Target, a DUF971 domain-containing protein from a Planctomycetaceae bacterium: MQSPSNIKVHKQQRVLELIWSPDDISQLPFQYVRQHCRCAVCVDEFTGKQLLDPLTIPADLDLVDVALAGNYAMKFRWSDGHDSGLFTWDHLRQISQNSDHK

Starting nanobody, numbered sequentially along the chain: QVQLQESGGGLVQAGGSLRLSCAASGTVSNIYYMGWYRQAPGKERELVAGIYSDGSTEYADSVKGRFTISRDNAKNTVYLQMNSLKPEDTAVYYCAVEERDEYSDYWYALYWGQGTQVTVSS

Predicted structure:
């Protein structure tokens, strides 16, 4: 799975923008991205059940830092202190398809 | 919006040299980082070299001493001088540019180039 050609983190709108191609652009709210974290704190690695309660995610959550993890993922640091999740390009693509309907 | 223009790739014999360039144009704000990654067939894309706005650099161990990264801030251009090339350096080389700017509509942006092929024949 290839990375987006562009990634932008919008401060005031609290949106992660992923440009996959000129005709394929995803705009993901920070809360939405945060609730889909798949790290071991957020998802039970053995059962796959979500451990993170989405209702505990602040409405005013900020994305405060980003880093590339090789060529396959982004690591996000959130204003709630959470920074243990990796978002692969495939994972970001999957959740992007769902958010386009909202 | 930033557009990246890569150039300088090609075919070269082992021991030779190439110089890659990547120019960032368009609505360019505060470029924090410019770098080069490469991807050989069947392998993951890996960091080759990067240069930060403060002039600090990073290099993959496999290229230290042979490759030199530099940037021209007036032209928003990053260069990769590749000397003593080996067949193992054969890959598509991608430019990456990170903007960090508290005054923009977005505080962070990452742009990837389309890639330029480097082929080192033995």
């Amino acid at each position: 799975m290839q990375s987006p050609s562009n990634i932008k983190v919008h401060k005031q709108q609290r949106v992660l923008e992923l440009i996959w191609s000129p005709d394929d652009i995803s705009q993901l709210p920070f809360q939405y991205v945060r609730q889909h974290c798949r790290c071991a704190v957020c998802v039970d690695e053995f059962t796959g059940k979500q451990l993170l309660d989405p209702l505990t995610i602040p409405a005013d959550l900020d994305l405060v830092d980003v880093a590339l993890a090789g060529n396959y993922a982004m690591k996000f640091r959130w204003s709630d202190g959470h920074d243990s999740g990796l978002f692969t390009w495939d994972h970001l693509r999957q959740i992007s398809q769902n958010s386009d309907h909202k | 919006q930033v557009q990246l223009q890569e150039s300088g790739g090609g075919l070269v014999q082992a021991g030779g040299s190439l110089r890659l360039s990547c120019a960032a144009s368009g609505t360019v704000s505060n470029i924090y980082y410019m770098g080069w990654y490469r991807q050989a067939p069947g392998k993951e894309r890996e960091l080759v070299a990067g240069i930060y706005s403060d002039g600090s650099t990073e290099y993959a161990d496999s290229v230290k001493g042979r490759f030199t990264i530099s940037r021209d801030n007036a032209k928003n251009t990053v260069y990769l001088q590749m000397n003593s090339l080996k067949p193992e350096d054969t890959a598509v080389y991608y430019c990456a540019v990170e903007e960090r700017d508290e005054y923009s509509d977005y505080w962070y942006a990452l742009y990837w180039g389309q890639g330029t092929q480097v082929t080192v024949s033995s």

The site centred on the target's Ser5–His10 strand and neighbouring Val64–Leu68. The binder's Trp107, Tyr108 and Leu110 in CDR3, with framework Trp112, made backbone hydrogen bonds along the first strand, while its Arg100 reached across to the second.

All structures and effects on binding were computed, not measured. Each trial was compared with the template, the best design up to that point.

## Trial 1

R100V and Y111I changed CDR3. Arg100 had formed a salt bridge with target Asp65 and a hydrogen bond to the Val66 backbone; Tyr111 had rested against target Asn6 and Lys8. Predicted binding was weaker, and the variant could not be placed reliably. Valine cannot supply arginine's polar contacts, a plausible but unisolated cause.

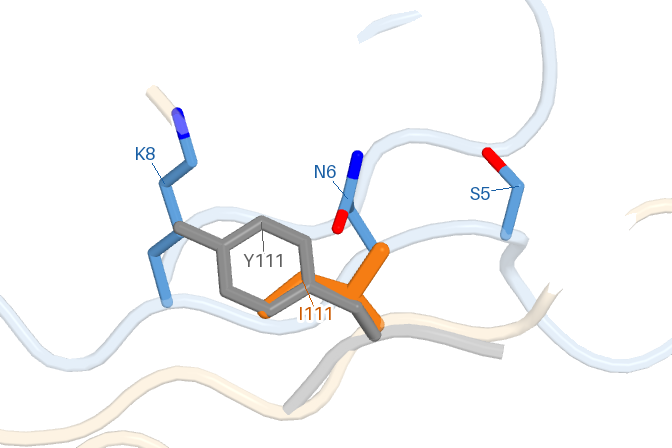
Y111I near target Ser5, Asn6 and Lys8, with the old side chain gray, the new one orange and target residues blue. The close-ups each come from a single predicted structure, whose polar contacts are dashed; only those that persist from model to model count as bonds in the text.

## Trial 2

Y106N replaced a ring lying against target Lys8 and His10, and L110A shortened a side chain touching target Ile7 and Leu68. Predicted affinity fell sharply. No dependable pose emerged; lost hydrophobic contact at either position may have contributed.

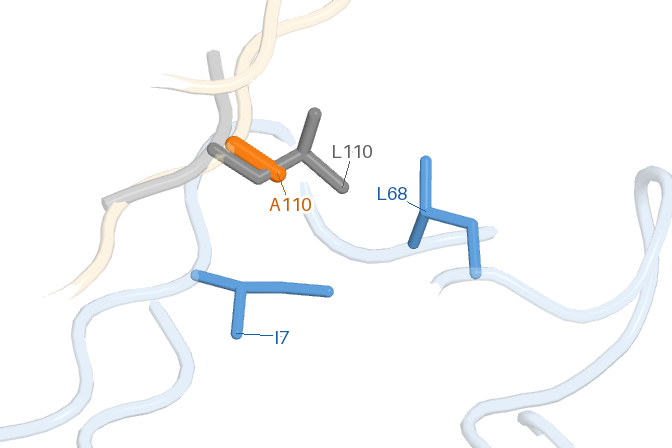
L110A beside target Ile7 and Leu68.

## Trial 3

L110I and Y111K altered the neighbours covering target Ile7 and Leu68, and Asn6 and Lys8, respectively. Predicted binding was essentially unchanged. Ile110 preserved leucine's contacts, whereas Lys111 touched only Asn6. Binder Arg45 gained a hydrogen bond to Ser3, perhaps offsetting those lost by Gln1 and Trp107. The template was kept.

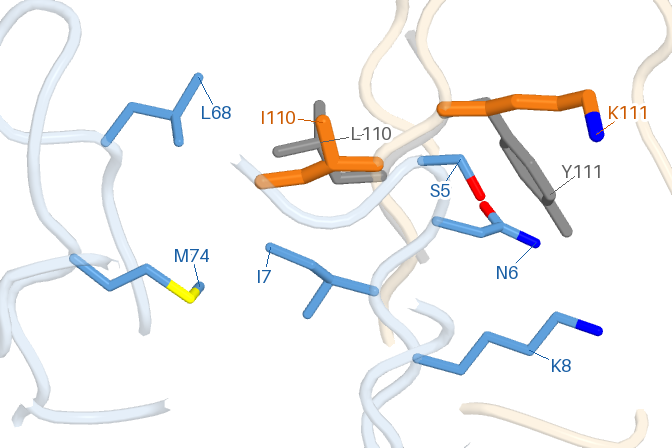
L110I and Y111K among target Asn6, Ile7, Lys8 and Leu68.

## Trial 4

R100A removed the charged partner of target Asp65, and Y108V replaced a ring contacting target Val9 and Val66. The pair was predicted to impair binding. The pose was uncertain, and either shortened side chain could have weakened the hold around Val66.

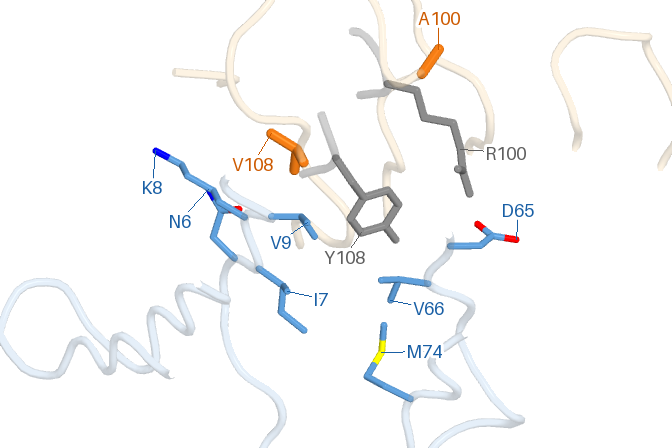
R100A and Y108V near target Val9, Asp65 and Val66.

## Trial 5

E102Y changed a CDR3 residue that only grazed target Lys11, while Y106W enlarged the ring against Lys8 and His10. The modelled interface deteriorated. Tyr102 found no lasting partner and Trp106 touched only His10, suggesting that the added bulk was poorly used.

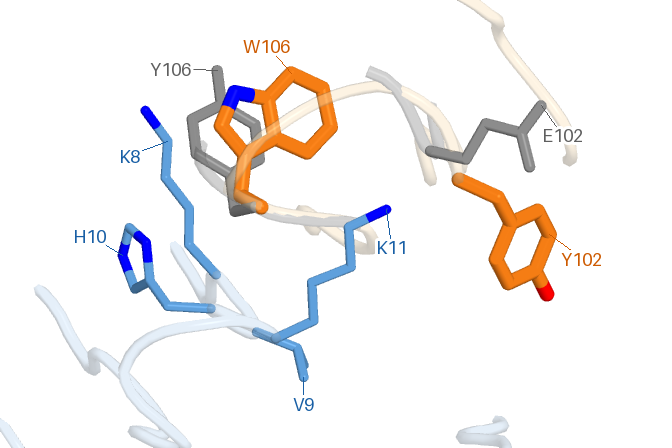
E102Y and Y106W near target Lys8, His10 and Lys11.

## Trial 6

Y106T and L110V introduced smaller, β-branched residues where the binder met target Lys8 and His10, and Ile7 and Leu68. Predicted affinity rose, and this variant became the template.

Thr106 kept tyrosine's contacts and added a hydrogen bond to His10. Val110 retained the backbone bond to Ile7 but packed only against Leu68. Binder Asp105 now bonded to the Lys11 and Gln12 backbones, although Trp107 lost its bond to Leu63. The pairing thus extended further along the target, a likely benefit that could not be assigned to either mutation alone.

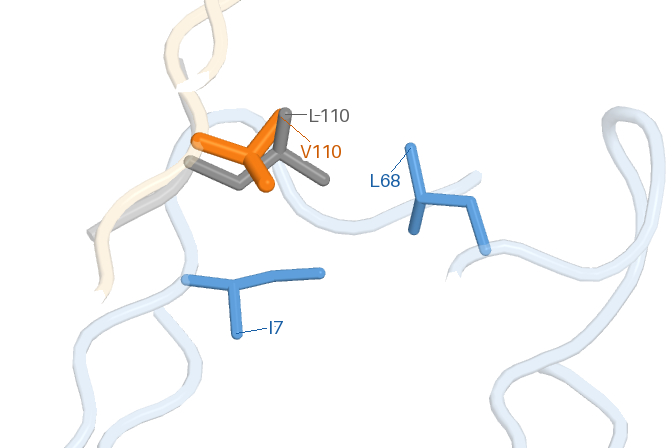
L110V beside target Ile7 and Leu68.

## Trial 7

R100W alone exchanged the arginine bonded to target Asp65 and Val66 for an aromatic residue. Predicted binding was reduced. Trp100 leaned on Val66 without the polar bonds, and binder Trp107 lost contact with Asp65 and Val66. Packing apparently could not replace the charge pairing.

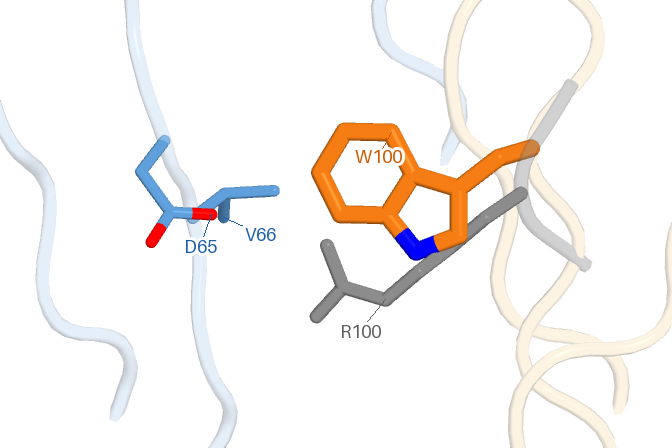
R100W beside target Asp65 and Val66.

## Trial 8

D105I changed the residue bonded to target Lys11 and Gln12. W107M replaced the indole spread across target Val9 and Leu63–Val66. Predicted binding was much weaker, with no trustworthy pose. Flexible methionine probably covered this patch poorly, though Ile105 may have shared responsibility.

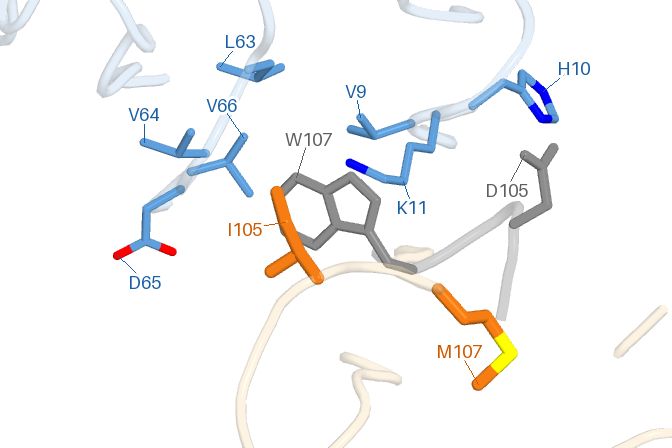
D105I and W107M, laid onto the earlier design's pose, near target Val9, Lys11 and Leu63–Val66.

## Trial 9

E99I replaced a CDR3 glutamate that had no persistent target contact. Predicted binding was improved, and the mutation joined the template. Ile99 also stayed clear of the target, so contacts did not explain the gain. Isoleucine's preference for an extended backbone might have steadied the loop.

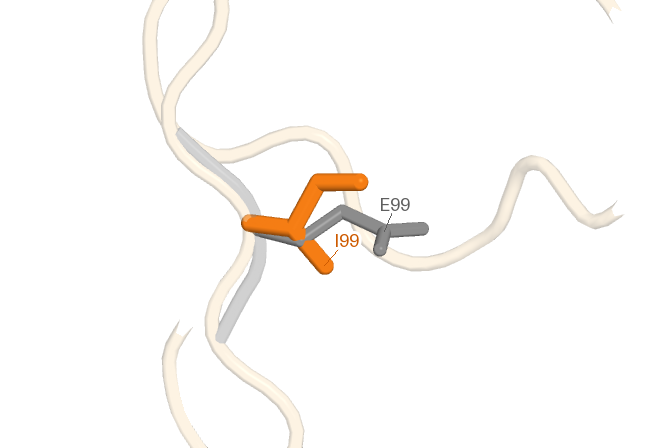
E99I, with no target residue close enough to draw.

## Trial 10

Y108N put a small polar residue in place of the ring against target Val9 and Val66. Predicted affinity fell steeply, and the binding pose became uncertain. This single mutation suggested that the nonpolar patch needed tyrosine's broad surface.

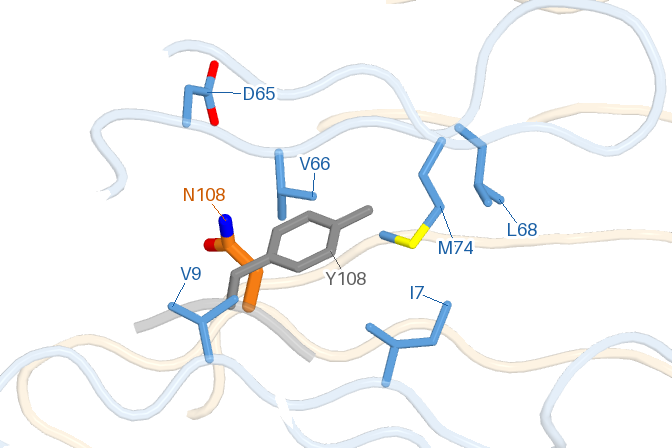
Y108N near target Ile7, Val9, Val66 and Leu68.

## Trial 11

R100F substituted a neutral ring for the arginine that engaged target Asp65 and Val66. The modelled interface deteriorated. Phe100 retained only packing against Val66. New contacts from binder Glu98, Asp105 and Trp112 did not compensate, again pointing to arginine's polar bonds.

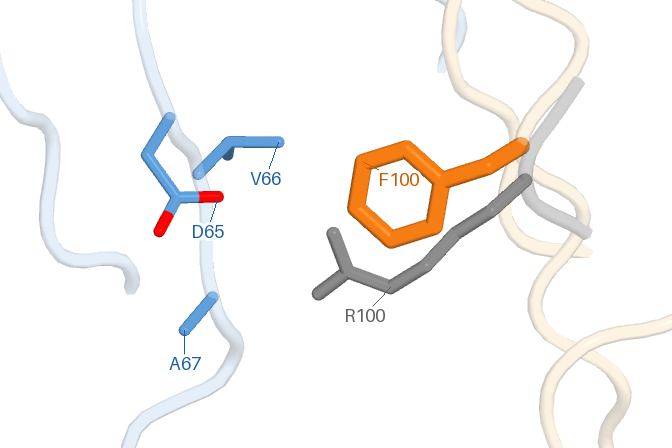
R100F beside target Asp65, Val66 and Ala67.

## Trial 12

D105E lengthened the residue bonded to target Lys11 and Gln12, and Y108I replaced the ring on Val9 and Val66. Predicted binding was greatly reduced. Ile108 kept the same partners, but Glu105 shifted to target Gln13, and binder Trp107 lost Asp65 and Val66. The loop had probably become less well seated, through either mutation or both.

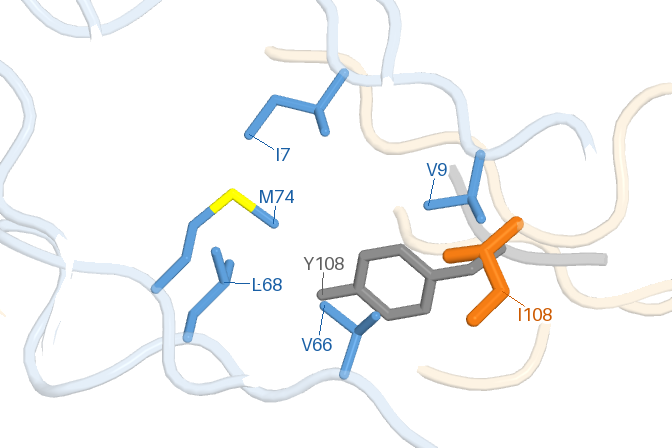
Y108I among target Ile7, Val9, Val66 and Leu68.

## Trial 13

N30G changed a CDR1 residue without stable target contact, and Y111S removed the ring against target Asn6 and Lys8. Predicted binding was stronger, and both mutations entered the template. Ser111 hydrogen-bonded to Asn6, while binder Ala109 lost contact with Lys8. A small hydroxyl may have suited this polar face, but an indirect contribution from the non-contacting Gly30 remained possible.

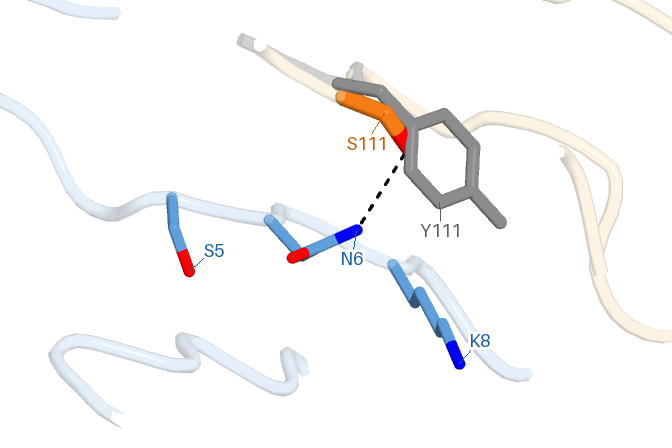
Y111S near target Ser5, Asn6 and Lys8.

## Trial 14

E58K reversed a charge in CDR2, away from the interface. Predicted affinity held steady, and the template stood. Lys58 likewise had no target partner, which probably explained the indifference.

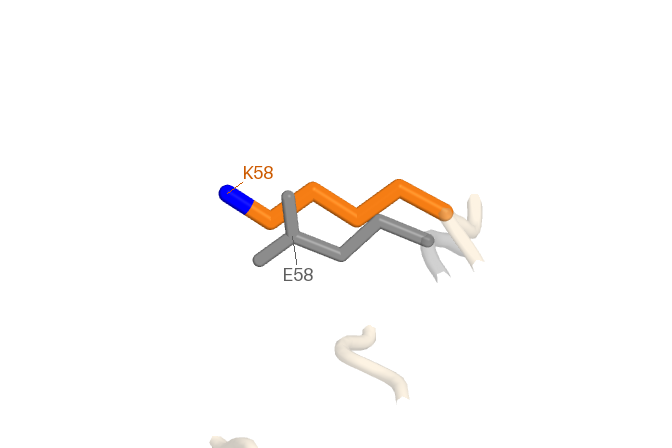
E58K, with no target residue within drawing range.

## Trial 15

T57I and E58K altered adjacent CDR2 residues, neither in regular contact with the target. The modelled interface neither improved nor deteriorated appreciably. Both replacements remained outside the site and were not retained.

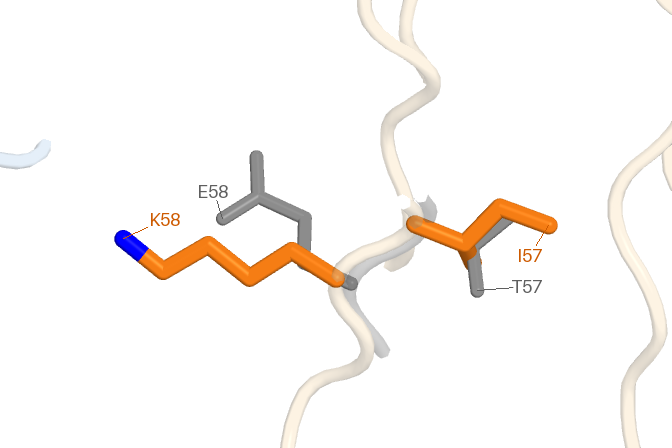
T57I and E58K, with no target residue near enough to show.

## Trial 16

D105K reversed the charge beside target Lys11 and Gln12, while Y108A stripped the ring from Val9 and Val66. Together they were predicted to impair binding severely, and no reliable pose was found. Losing the ring was a likely cause, given Y108N; repulsion from Lys11 may have added to it.

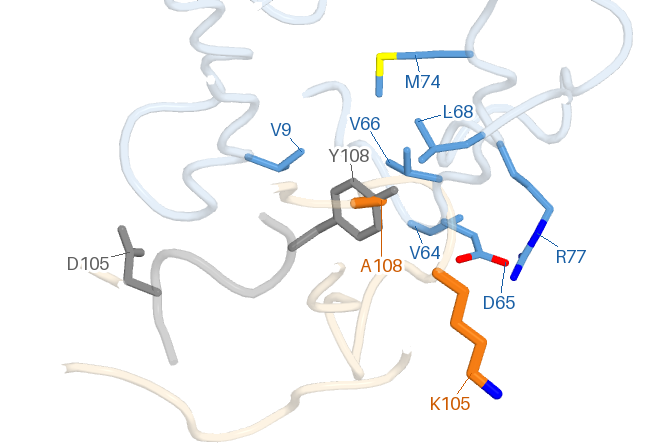
D105K and Y108A, laid onto the earlier design's pose, near target Val9, Asp65, Val66 and Leu68.

## Trial 17

E58K was paired with Y103S in CDR3; neither original residue had consistently touched the target. Predicted binding was about the same. The replacements also made no lasting contact, and binder Asp105 gained packing against Lys11 without evident benefit. The template was unchanged.

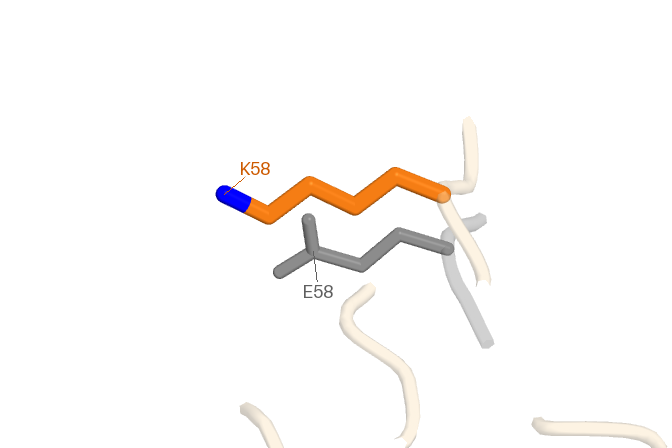
E58K, with no target residue close enough to appear.

## Final design and site preferences

The best design, from trial 13, carried N30G, E99I, Y106T, L110V and Y111S: QVQLQESGGGLVQAGGSLRLSCAASGTVSGIYYMGWYRQAPGKERELVAGIYSDGSTEYADSVKGRFTISRDNAKNTVYLQMNSLKPEDTAVYYCAVEIRDEYSDTWYAVSWGQGTQVTVSS

Its predicted binding was far stronger than that of the starting nanobody, with moderate confidence in the modelled interface.

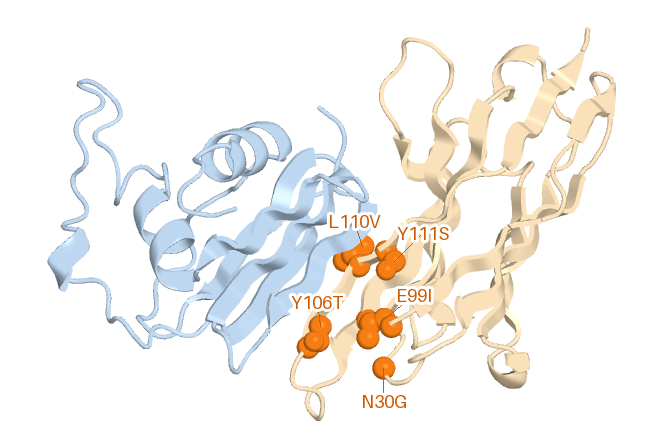
The final complex, with the target pale blue, the binder pale orange and side chains that differ from the start as orange spheres.

The predictions favored a binder that paired its backbone with target Ser5, Ile7, Val9 and Lys11 through Trp112, Val110, Tyr108, Trp107 and Asp105. Its side chains needed to supply aromatic cover over the target's Val9 and Val66 and a positive charge at Asp65. Single mutations supported keeping binder Tyr108 and Arg100, whereas the case for Trp107 and Asp105 rested on paired changes.

Also from paired changes, the predictions favored small hydroxyl residues at binder positions 106 and 111, facing target His10 and Asn6, and a branched aliphatic residue at 110 against Leu68. Isoleucine was preferred to glutamate at 99 despite lying outside the interface, while the CDR2 mutations offered nothing. The changes to avoid were removing the charge at 100, shrinking the aromatic residues at 107 or 108, and, less certainly, replacing Asp105 or cutting position 110 back to alanine.